# Substitutions in an antibody against ribosomal protein bL33

The target is bL33, a protein of the bacterial large ribosomal subunit, and the starting design is an antibody Fv.

Target: MARPSRKKRAFFALYCTECMEQFGKRVENYKIMLNPTNTNVKEFTARKFCPRLNKHTIHKAKQISRSQNK

Starting design: VH: QVQLPESGPRLVKPSETLSLTCSVSGESIDNDQYLWTWIRQHPGKGLEWIGNILYDGRTSYSPSLKTRLTISIDTSKNQFYLRLNSATAADTAVYYCARWGEDDSDDDGESIRTVVWGQGTTVTVSS VL: DIVMTQSPLSLPVTPGEPASISCRSSQSLLDSGGENYLDWYLQKPGQSPQLLIYLASNRASGVPDRFSGSGSGTYFTLKISRVEAEDVGVYYCMQSRQLPRTFGQGTKVEIK

A model of the two together, with the target as the first chain:
Amino acid sequence: MARPSRKKRAFFALYCTECMEQFGKRVENYKIMLNPTNTNVKEFTARKFCPRLNKHTIHKAKQISRSQNK
Amino acid sequence: QVQLPESGPRLVKPSETLSLTCSVSGESIDNDQYLWTWIRQHPGKGLEWIGNILYDGRTSYSPSLKTRLTISIDTSKNQFYLRLNSATAADTAVYYCARWGEDDSDDDGESIRTVVWGQGTTVTVSS
Amino acid sequence: DIVMTQSPLSLPVTPGEPASISCRSSQSLLDSGGENYLDWYLQKPGQSPQLLIYLASNRASGVPDRFSGSGSGTYFTLKISRVEAEDVGVYYCMQSRQLPRTFGQGTKVEIK
Repeated sequence: MARPSRKKRAFFALYCTECMEQFGKRVENYKIMLNPTNTNVKEFTARKFCPRLNKHTIHKAKQISRSQNK
Repeated sequence: QVQLPESGPRLVKPSETLSLTCSVSGESIDNDQYLWTWIRQHPGKGLEWIGNILYDGRTSYSPSLKTRLTISIDTSKNQFYLRLNSATAADTAVYYCARWGEDDSDDDGESIRTVVWGQGTTVTVSS
Repeated sequence: DIVMTQSPLSLPVTPGEPASISCRSSQSLLDSGGENYLDWYLQKPGQSPQLLIYLASNRASGVPDRFSGSGSGTYFTLKISRVEAEDVGVYYCMQSRQLPRTFGQGTKVEIK
């Protein structure tokens, strides 16, 4: 019987929320690993620098698809 | 298929609140991929962006409407809403809701811009 | 606000011939990433608007290749290489470079 994986971490992109509001585009500035069983990904936020807007903005997480994880 | 029917009163008296509902079917609006948008079209005139809301409640409003405008979202009902206080005859228009954003390609690699519009509902502000 | 100005406002056309619509913006629509935030929409009679072109030159899904967009900065063009009867309606450009998003006045295309 397979035991539960302790490595349920997945890659997430952090996208700039202000770019989403302004351009309708998830500008993905950072990649992080999160464990969704320990972190409520929908509520995750981080204030980080957005190069597109040249200022710090609130970033939210989205899970990266397998095709984007190259 | 995603559909975005608009609903609400078609006649609004001056000074009252114009209230509309966009009911989304075919997918959950509790996702971060799209802007949920209100746009209107005045009689014999062009299109005007009103505002948008993200799944988490973050809004952007047209400055010309901002002091009278509230856009809200209820992900449990799969709906988002427009409230425009102190209506005047200038608010008479066809009101559209729209889903604006990018879809992932089936072929992997590129996101494509997509916009899905509701069918529109005419609201008349008149005594 | 970025003002979008379309020309012409009325465009009578003959089926089978090319058509061209221009759109000027009061400010540049080009961002630091090299994208021009200019979309084209068509509203056919009795219908909701539909996206034709996004980011100046990309055709939206399902849009025939007779439609093409070009331009950069403050001047953009939509071309129809061979107009068909189903292409009648009002064409709008829209900028999404900054809020508020703003539309041109519309160009009414109709068969002569």

Residues are numbered sequentially along each chain. All structures and binding outcomes here are computed, and none has been tested experimentally.

The Fv sits over the target's Met20 to Arg26, where a helix runs into a loop. Heavy-chain Leu35 and Trp100 pack there, while heavy-chain Arg113 and light-chain Arg101 hydrogen-bond to the backbone. Acidic antibody residues pair with target Lys25, Arg26, Lys42, Arg52 and Lys60. Each mutant is built on and compared with the incumbent, the best design so far.

## Heavy-chain Leu35Met/Ser60Ala

What does this pair do? It is predicted to impair binding. Leu35 packs against target Met20 and Gly24, but methionine keeps only Gly24, so branched leucine may fit better. Position 60 only grazes target Glu21 either way.

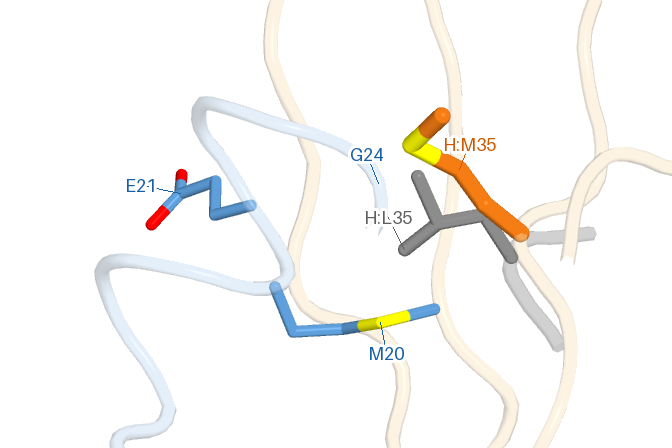
Heavy-chain Leu35Met near target Met20 and Gly24, with the old side chain gray, the new orange and target residues blue. Each close-up shows one of several predicted models, with close polar atoms joined by dashes; the text counts only contacts that most of the models share.

## Heavy-chain Asp32Ser/Leu35Phe, light-chain Arg101Gln

How does this mutant fare? It is predicted to be severely damaging, and no reliable pose emerges. Serine cannot replace Asp32's salt bridge to target Arg26, phenylalanine adds bulk, and Arg101 had held the backbone of target Glu21 and Gln22. Any could be responsible.

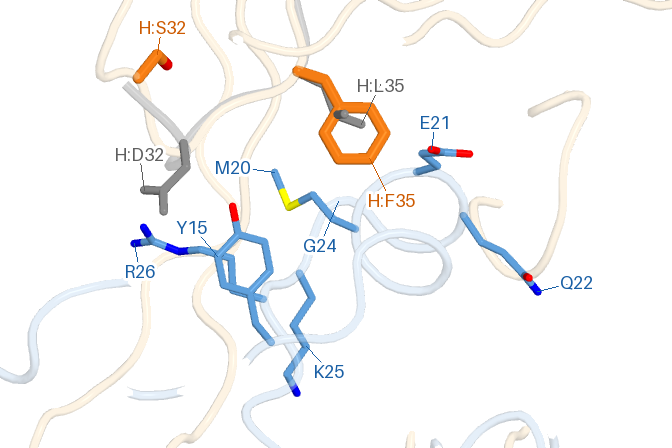
Heavy-chain Asp32Ser/Leu35Phe overlaid on the incumbent's pose, near target Tyr15, Met20 and Arg26.

## Heavy-chain Tyr55Asp, light-chain Ser96Asn/Leu99Asn

What comes of three polar replacements? They are predicted to impair binding. Asn96 gains a backbone hydrogen bond to target Gln22, but Asn99 gives up leucine's packing there, and Asp55 makes no lasting contact. Heavy-chain Trp100 also leaves target Phe23 and Gly24, so lost packing probably outweighs the gain.

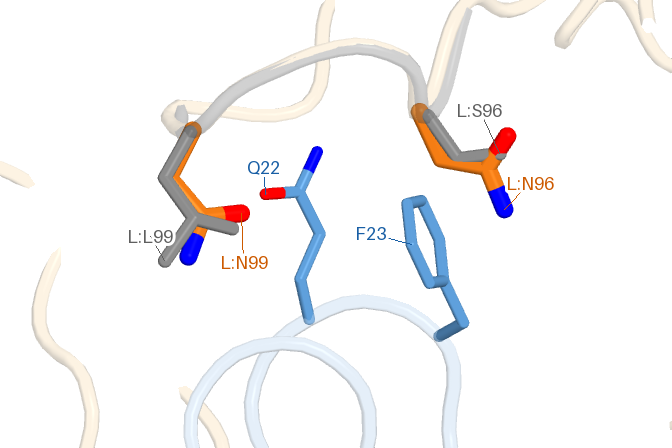
Light-chain Ser96Asn/Leu99Asn near target Gln22 and Phe23, with the incumbent overlaid on the new pose.

## Heavy-chain Gly101Thr, light-chain Ser32Asp

Can these small residues change? A steep loss of binding is predicted, with no dependable placement. Gly101 only brushes target Gly24, and Ser32 target Arg52, so the contacts explain little.

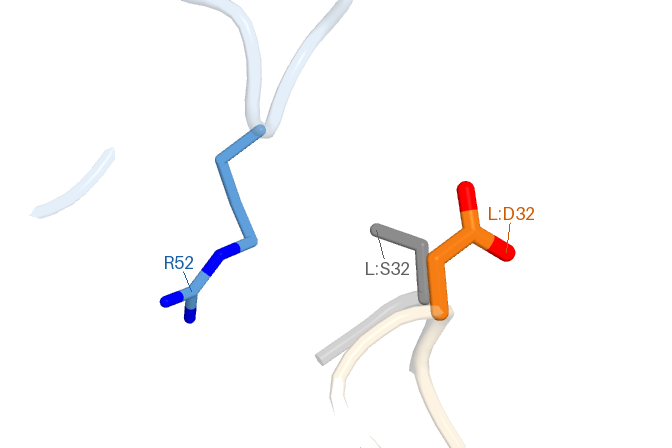
Light-chain Ser32Asp overlaid on the incumbent's pose, near target Arg52.

## Heavy-chain Asp32Glu/Arg113Asn, light-chain Ser96Leu

What happens with this trio? It is predicted to impair binding greatly, leaving the pose uncertain. Glutamate lengthens the acid that meets target Tyr15 and Arg26, asparagine may be too short for Arg113's bond to the target's Phe23 backbone, and leucine adds bulk nearby.

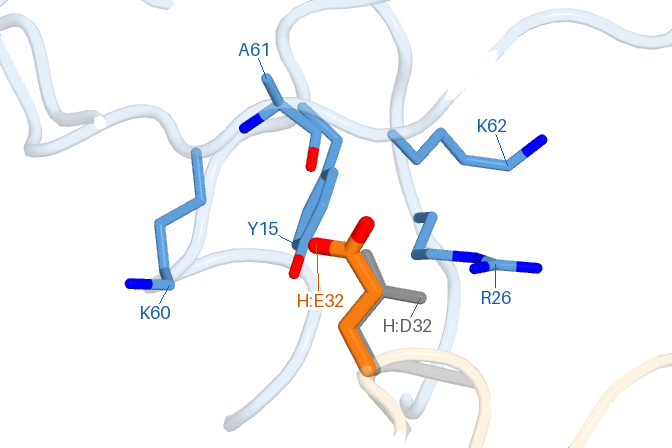
Heavy-chain Asp32Glu overlaid on the incumbent's pose, near target Tyr15 and Arg26.

## Heavy-chain Gln33Arg/Ser60Asn/Asp108Ser

How do these substitutions compare? They are predicted to improve binding, and the mutant becomes the incumbent. Asn60 packs against and hydrogen-bonds to target Glu21, which serine hardly reached. Arg33 lies against target Arg26 as glutamine did, and position 108 stays clear. The longer amide plausibly helps, though it is not tested alone.

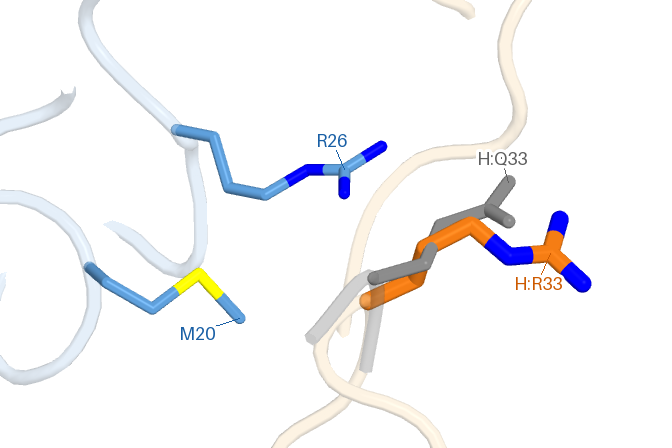
Heavy-chain Gln33Arg near target Met20 and Arg26.

## Heavy-chain Leu54Tyr/Arg113Ser

What follows from this pair? The prediction is heavily damaging. Tyr54 adds target Met20 to leucine's Glu21 contact, but Ser113 bonds to target Lys25 instead of the Phe23 and Gly24 backbone. The pose shifts, and heavy-chain Asp32 loses its bonds to target Tyr15 and Arg26. Arg113 may have been holding the loop in register.

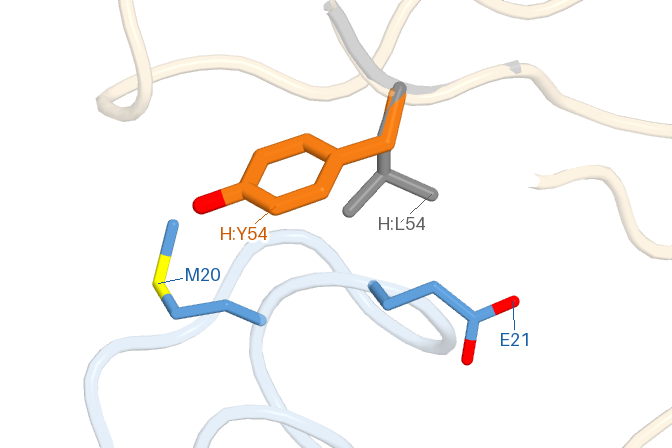
Heavy-chain Leu54Tyr near target Met20 and Glu21, with the incumbent overlaid on the new pose.

## Heavy-chain Thr114Val, light-chain Gly33Ala

Do such small changes matter? They are predicted to be advantageous, and both are kept. Alanine's methyl group packs against target Arg52, where glycine made no stable contact. Position 114 stays off the target, although valine could help indirectly.

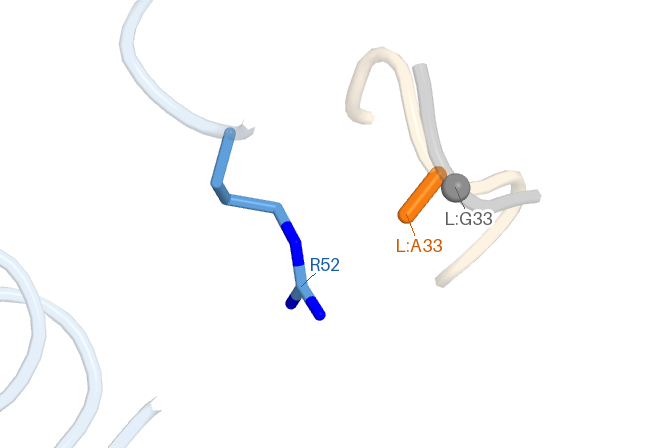
Light-chain Gly33Ala beside target Arg52.

## Heavy-chain Asn60His/Arg113Leu

Where does this mutant land? Its predicted binding falls sharply. His60 packs against target Glu21 and Gln22 without asparagine's hydrogen bond. Leucine's side chain cannot donate Arg113's bonds to the target backbone, and the pose moves.

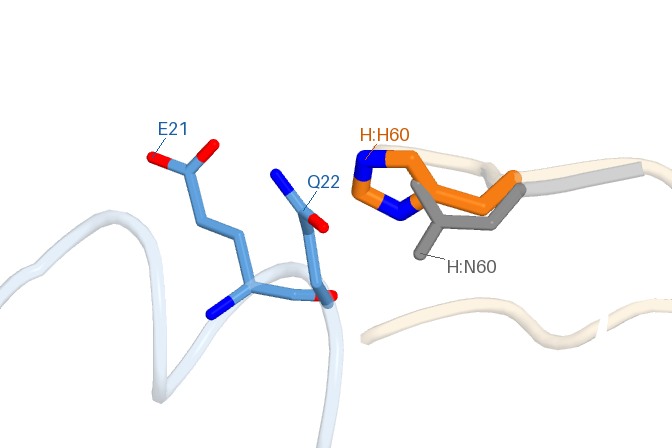
Heavy-chain Asn60His near target Glu21 and Gln22, with the incumbent overlaid on the new pose.

## Heavy-chain Asn60Ser, light-chain Ser32Gly

What does trimming both side chains do? It is predicted to impair binding strongly. Ser60 scarcely reaches target Glu21, and Gly32 loses the bond that serine makes in this incumbent to the target's Arg52 backbone. Heavy-chain Asp32 also leaves target Tyr15, suggesting wider loosening.

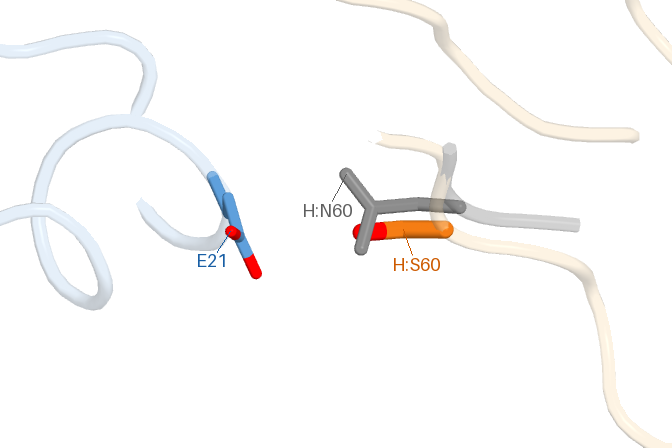
Heavy-chain Asn60Ser beside target Glu21.

## Heavy-chain Arg58His/Asn60Ala/Ile112Glu

How does this combination perform? It is predicted to be very damaging, with no trustworthy pose. Arg58's salt bridge and Asn60's hydrogen bond both engage target Glu21, so replacing them together may release it. Ile112 had no regular target contact.

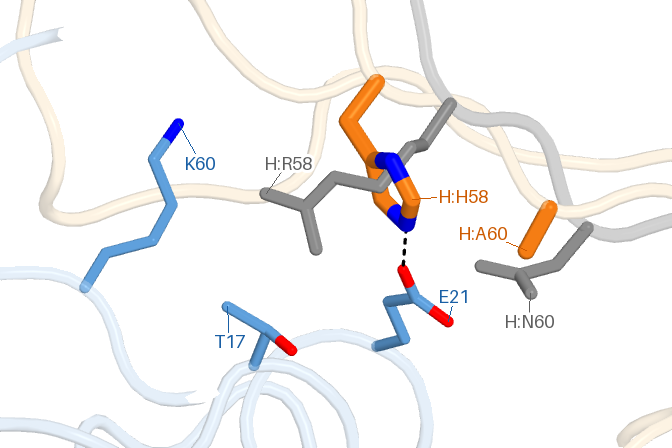
Heavy-chain Arg58His/Asn60Ala near target Thr17, Glu21 and Lys60.

## Heavy-chain Tyr34Phe/Glu102Met

What about removing a hydroxyl and a charge? The pair is predicted to be tolerated, and the incumbent stays. Met102 loses the salt bridge to target Lys25 but still packs there and adds a backbone-to-backbone bond with target Gly24, perhaps compensating. Either ring at 34 only skims target Met20.

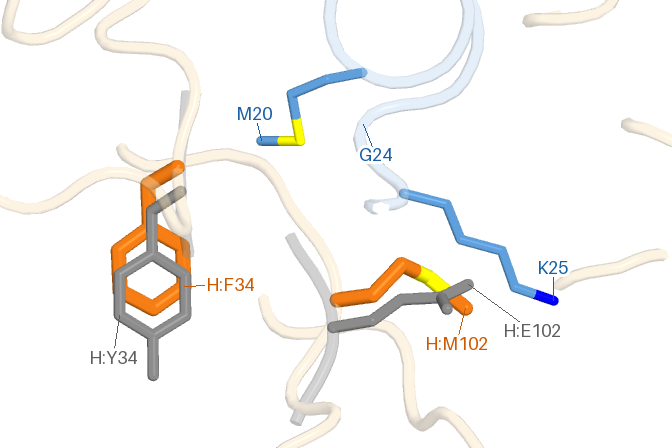
Heavy-chain Tyr34Phe/Glu102Met near target Met20, Gly24 and Lys25.

## Heavy-chain Ser111Thr, light-chain Ala33His/Leu99Asp

What is the effect here? Predicted binding is badly impaired, and the complex cannot be placed reliably. Histidine may crowd target Arg52 where alanine fits, and Asp99 brings like charge toward target Glu21. Ser111 had only grazed target Lys25.

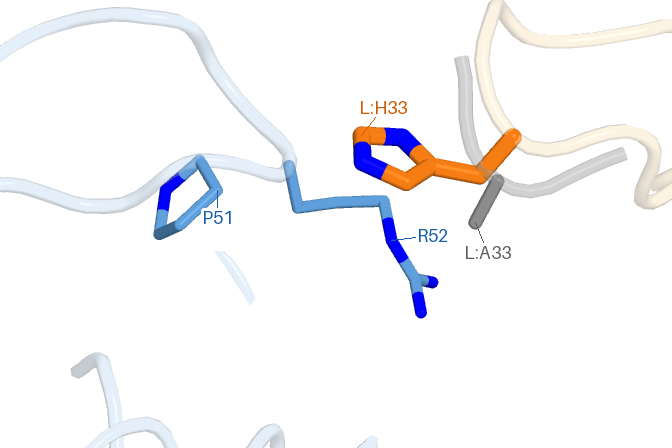
Light-chain Ala33His near target Pro51 and Arg52.

## Heavy-chain Gly109Asp, light-chain Glu35Asp

What do two aspartates bring? They are predicted to be neutral and are not kept. Asp35 forms a salt bridge with target Arg52, which glutamate only brushed, but light-chain Ala33 loses its packing there, possibly an even trade. Asp109 just reaches target Ser67.

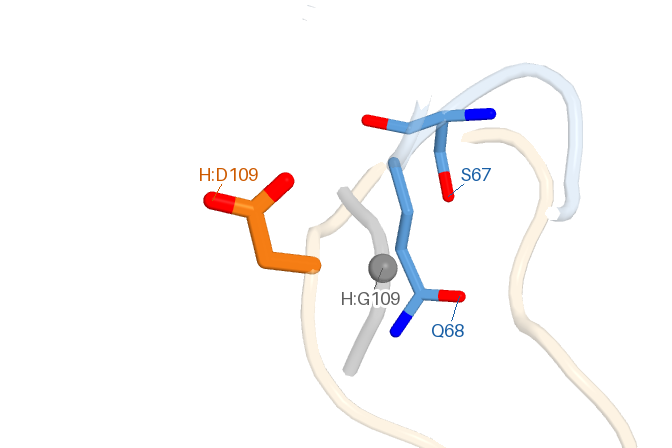
Heavy-chain Gly109Asp near target Ser67 and Gln68.

## Heavy-chain Arg58His/Asn60Lys/Arg113Met

How does this set behave? It is predicted to impair binding markedly. His58 hydrogen-bonds to target Glu21, and Lys60 pairs with target Glu18. However, Met113 loses arginine's bonds to the target backbone, and heavy-chain Leu35 and Trp100 leave target Gly24. The new polar contacts apparently cannot make up for this.

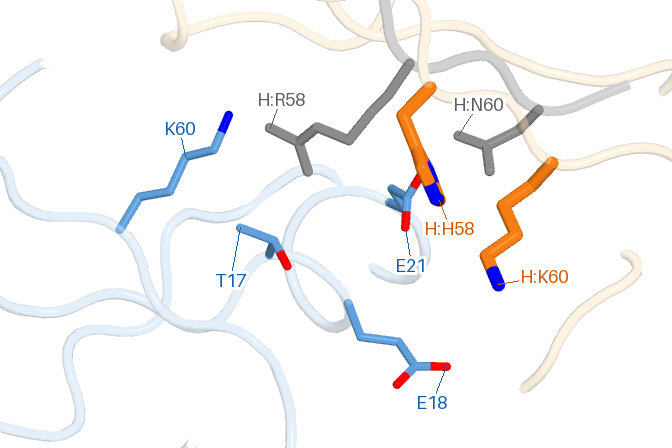
Heavy-chain Arg58His/Asn60Lys near target Thr17, Glu18 and Glu21.

## Heavy-chain Leu35Phe/Gly101Tyr

What do two aromatic rings do? They are predicted to be highly damaging, and no convincing pose results. Both positions face target Gly24, where close approach probably leaves little room.

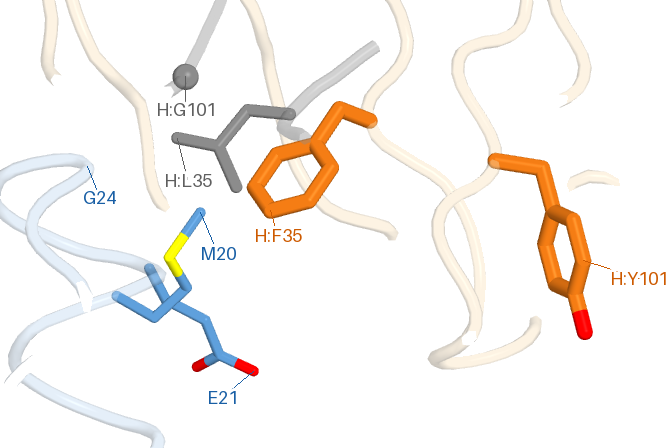
Heavy-chain Leu35Phe/Gly101Tyr near target Met20 and Gly24.

## Heavy-chain Leu54Tyr, light-chain Ser96His

How does this pairing turn out? It is predicted to improve binding, and both substitutions carry forward. Tyr54 trades target Glu21 for packing on Met20 and a hydrogen bond to Tyr15. His96 bonds to the target's Phe23 backbone, which serine hardly approached. Tyr54's earlier poor showing therefore probably owes more to Arg113Ser.

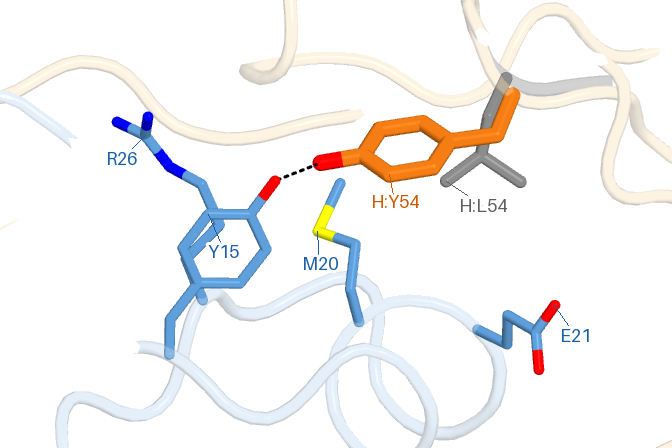
Heavy-chain Leu54Tyr near target Tyr15, Met20 and Glu21.

## The resulting design

The best design carries heavy-chain Gln33Arg/Leu54Tyr/Ser60Asn/Asp108Ser/Thr114Val and light-chain Gly33Ala/Ser96His. It is predicted to bind far better than the start, with a confidently modelled interface.

Final design: VH: QVQLPESGPRLVKPSETLSLTCSVSGESIDNDRYLWTWIRQHPGKGLEWIGNIYYDGRTNYSPSLKTRLTISIDTSKNQFYLRLNSATAADTAVYYCARWGEDDSDDSGESIRVVVWGQGTTVTVSS VL: DIVMTQSPLSLPVTPGEPASISCRSSQSLLDSAGENYLDWYLQKPGQSPQLLIYLASNRASGVPDRFSGSGSGTYFTLKISRVEAEDVGVYYCMQHRQLPRTFGQGTKVEIK

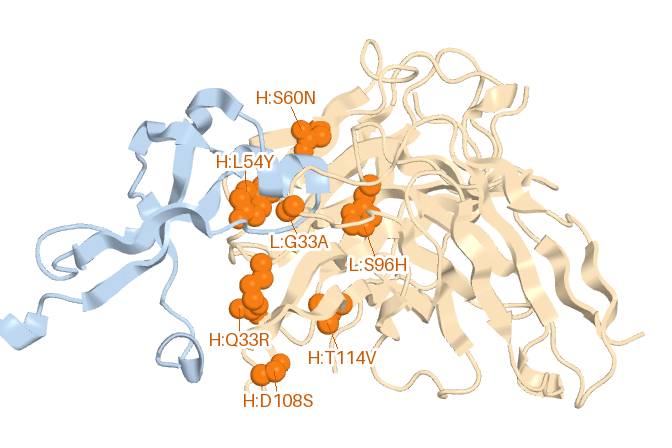
The final complex, with the target pale blue, the antibody pale orange and substituted side chains as orange spheres.

## What this target wants

The predictions favor hydrogen-bond donors aimed at the target's backbone from Glu21 to Gly24: heavy-chain Arg113 and light-chain Arg101 and His96. Every mutant lacking Arg113 is predicted to bind far worse, though each carries other substitutions.

Around these, they favor close packing: heavy-chain Leu35 and Tyr54 on target Met20, Trp100 on target Phe23 and Gly24, and Arg58 and Asn60 on target Glu21. Acids suit the basic rim, with heavy-chain Asp30, Asp32 and Asp56 meeting target Lys42, Arg26 and Lys60, although heavy-chain Glu102's charge appears dispensable. Target Arg52 suits light-chain Asp31, Tyr37 and a small Ala33.

The predictions disfavor mutants that add bulk at heavy-chain 35 or 101, replace heavy-chain Asn60 or light-chain Ser32, or make light-chain Leu99 polar. An added salt bridge is not enough when the central backbone bonds and packing are lost.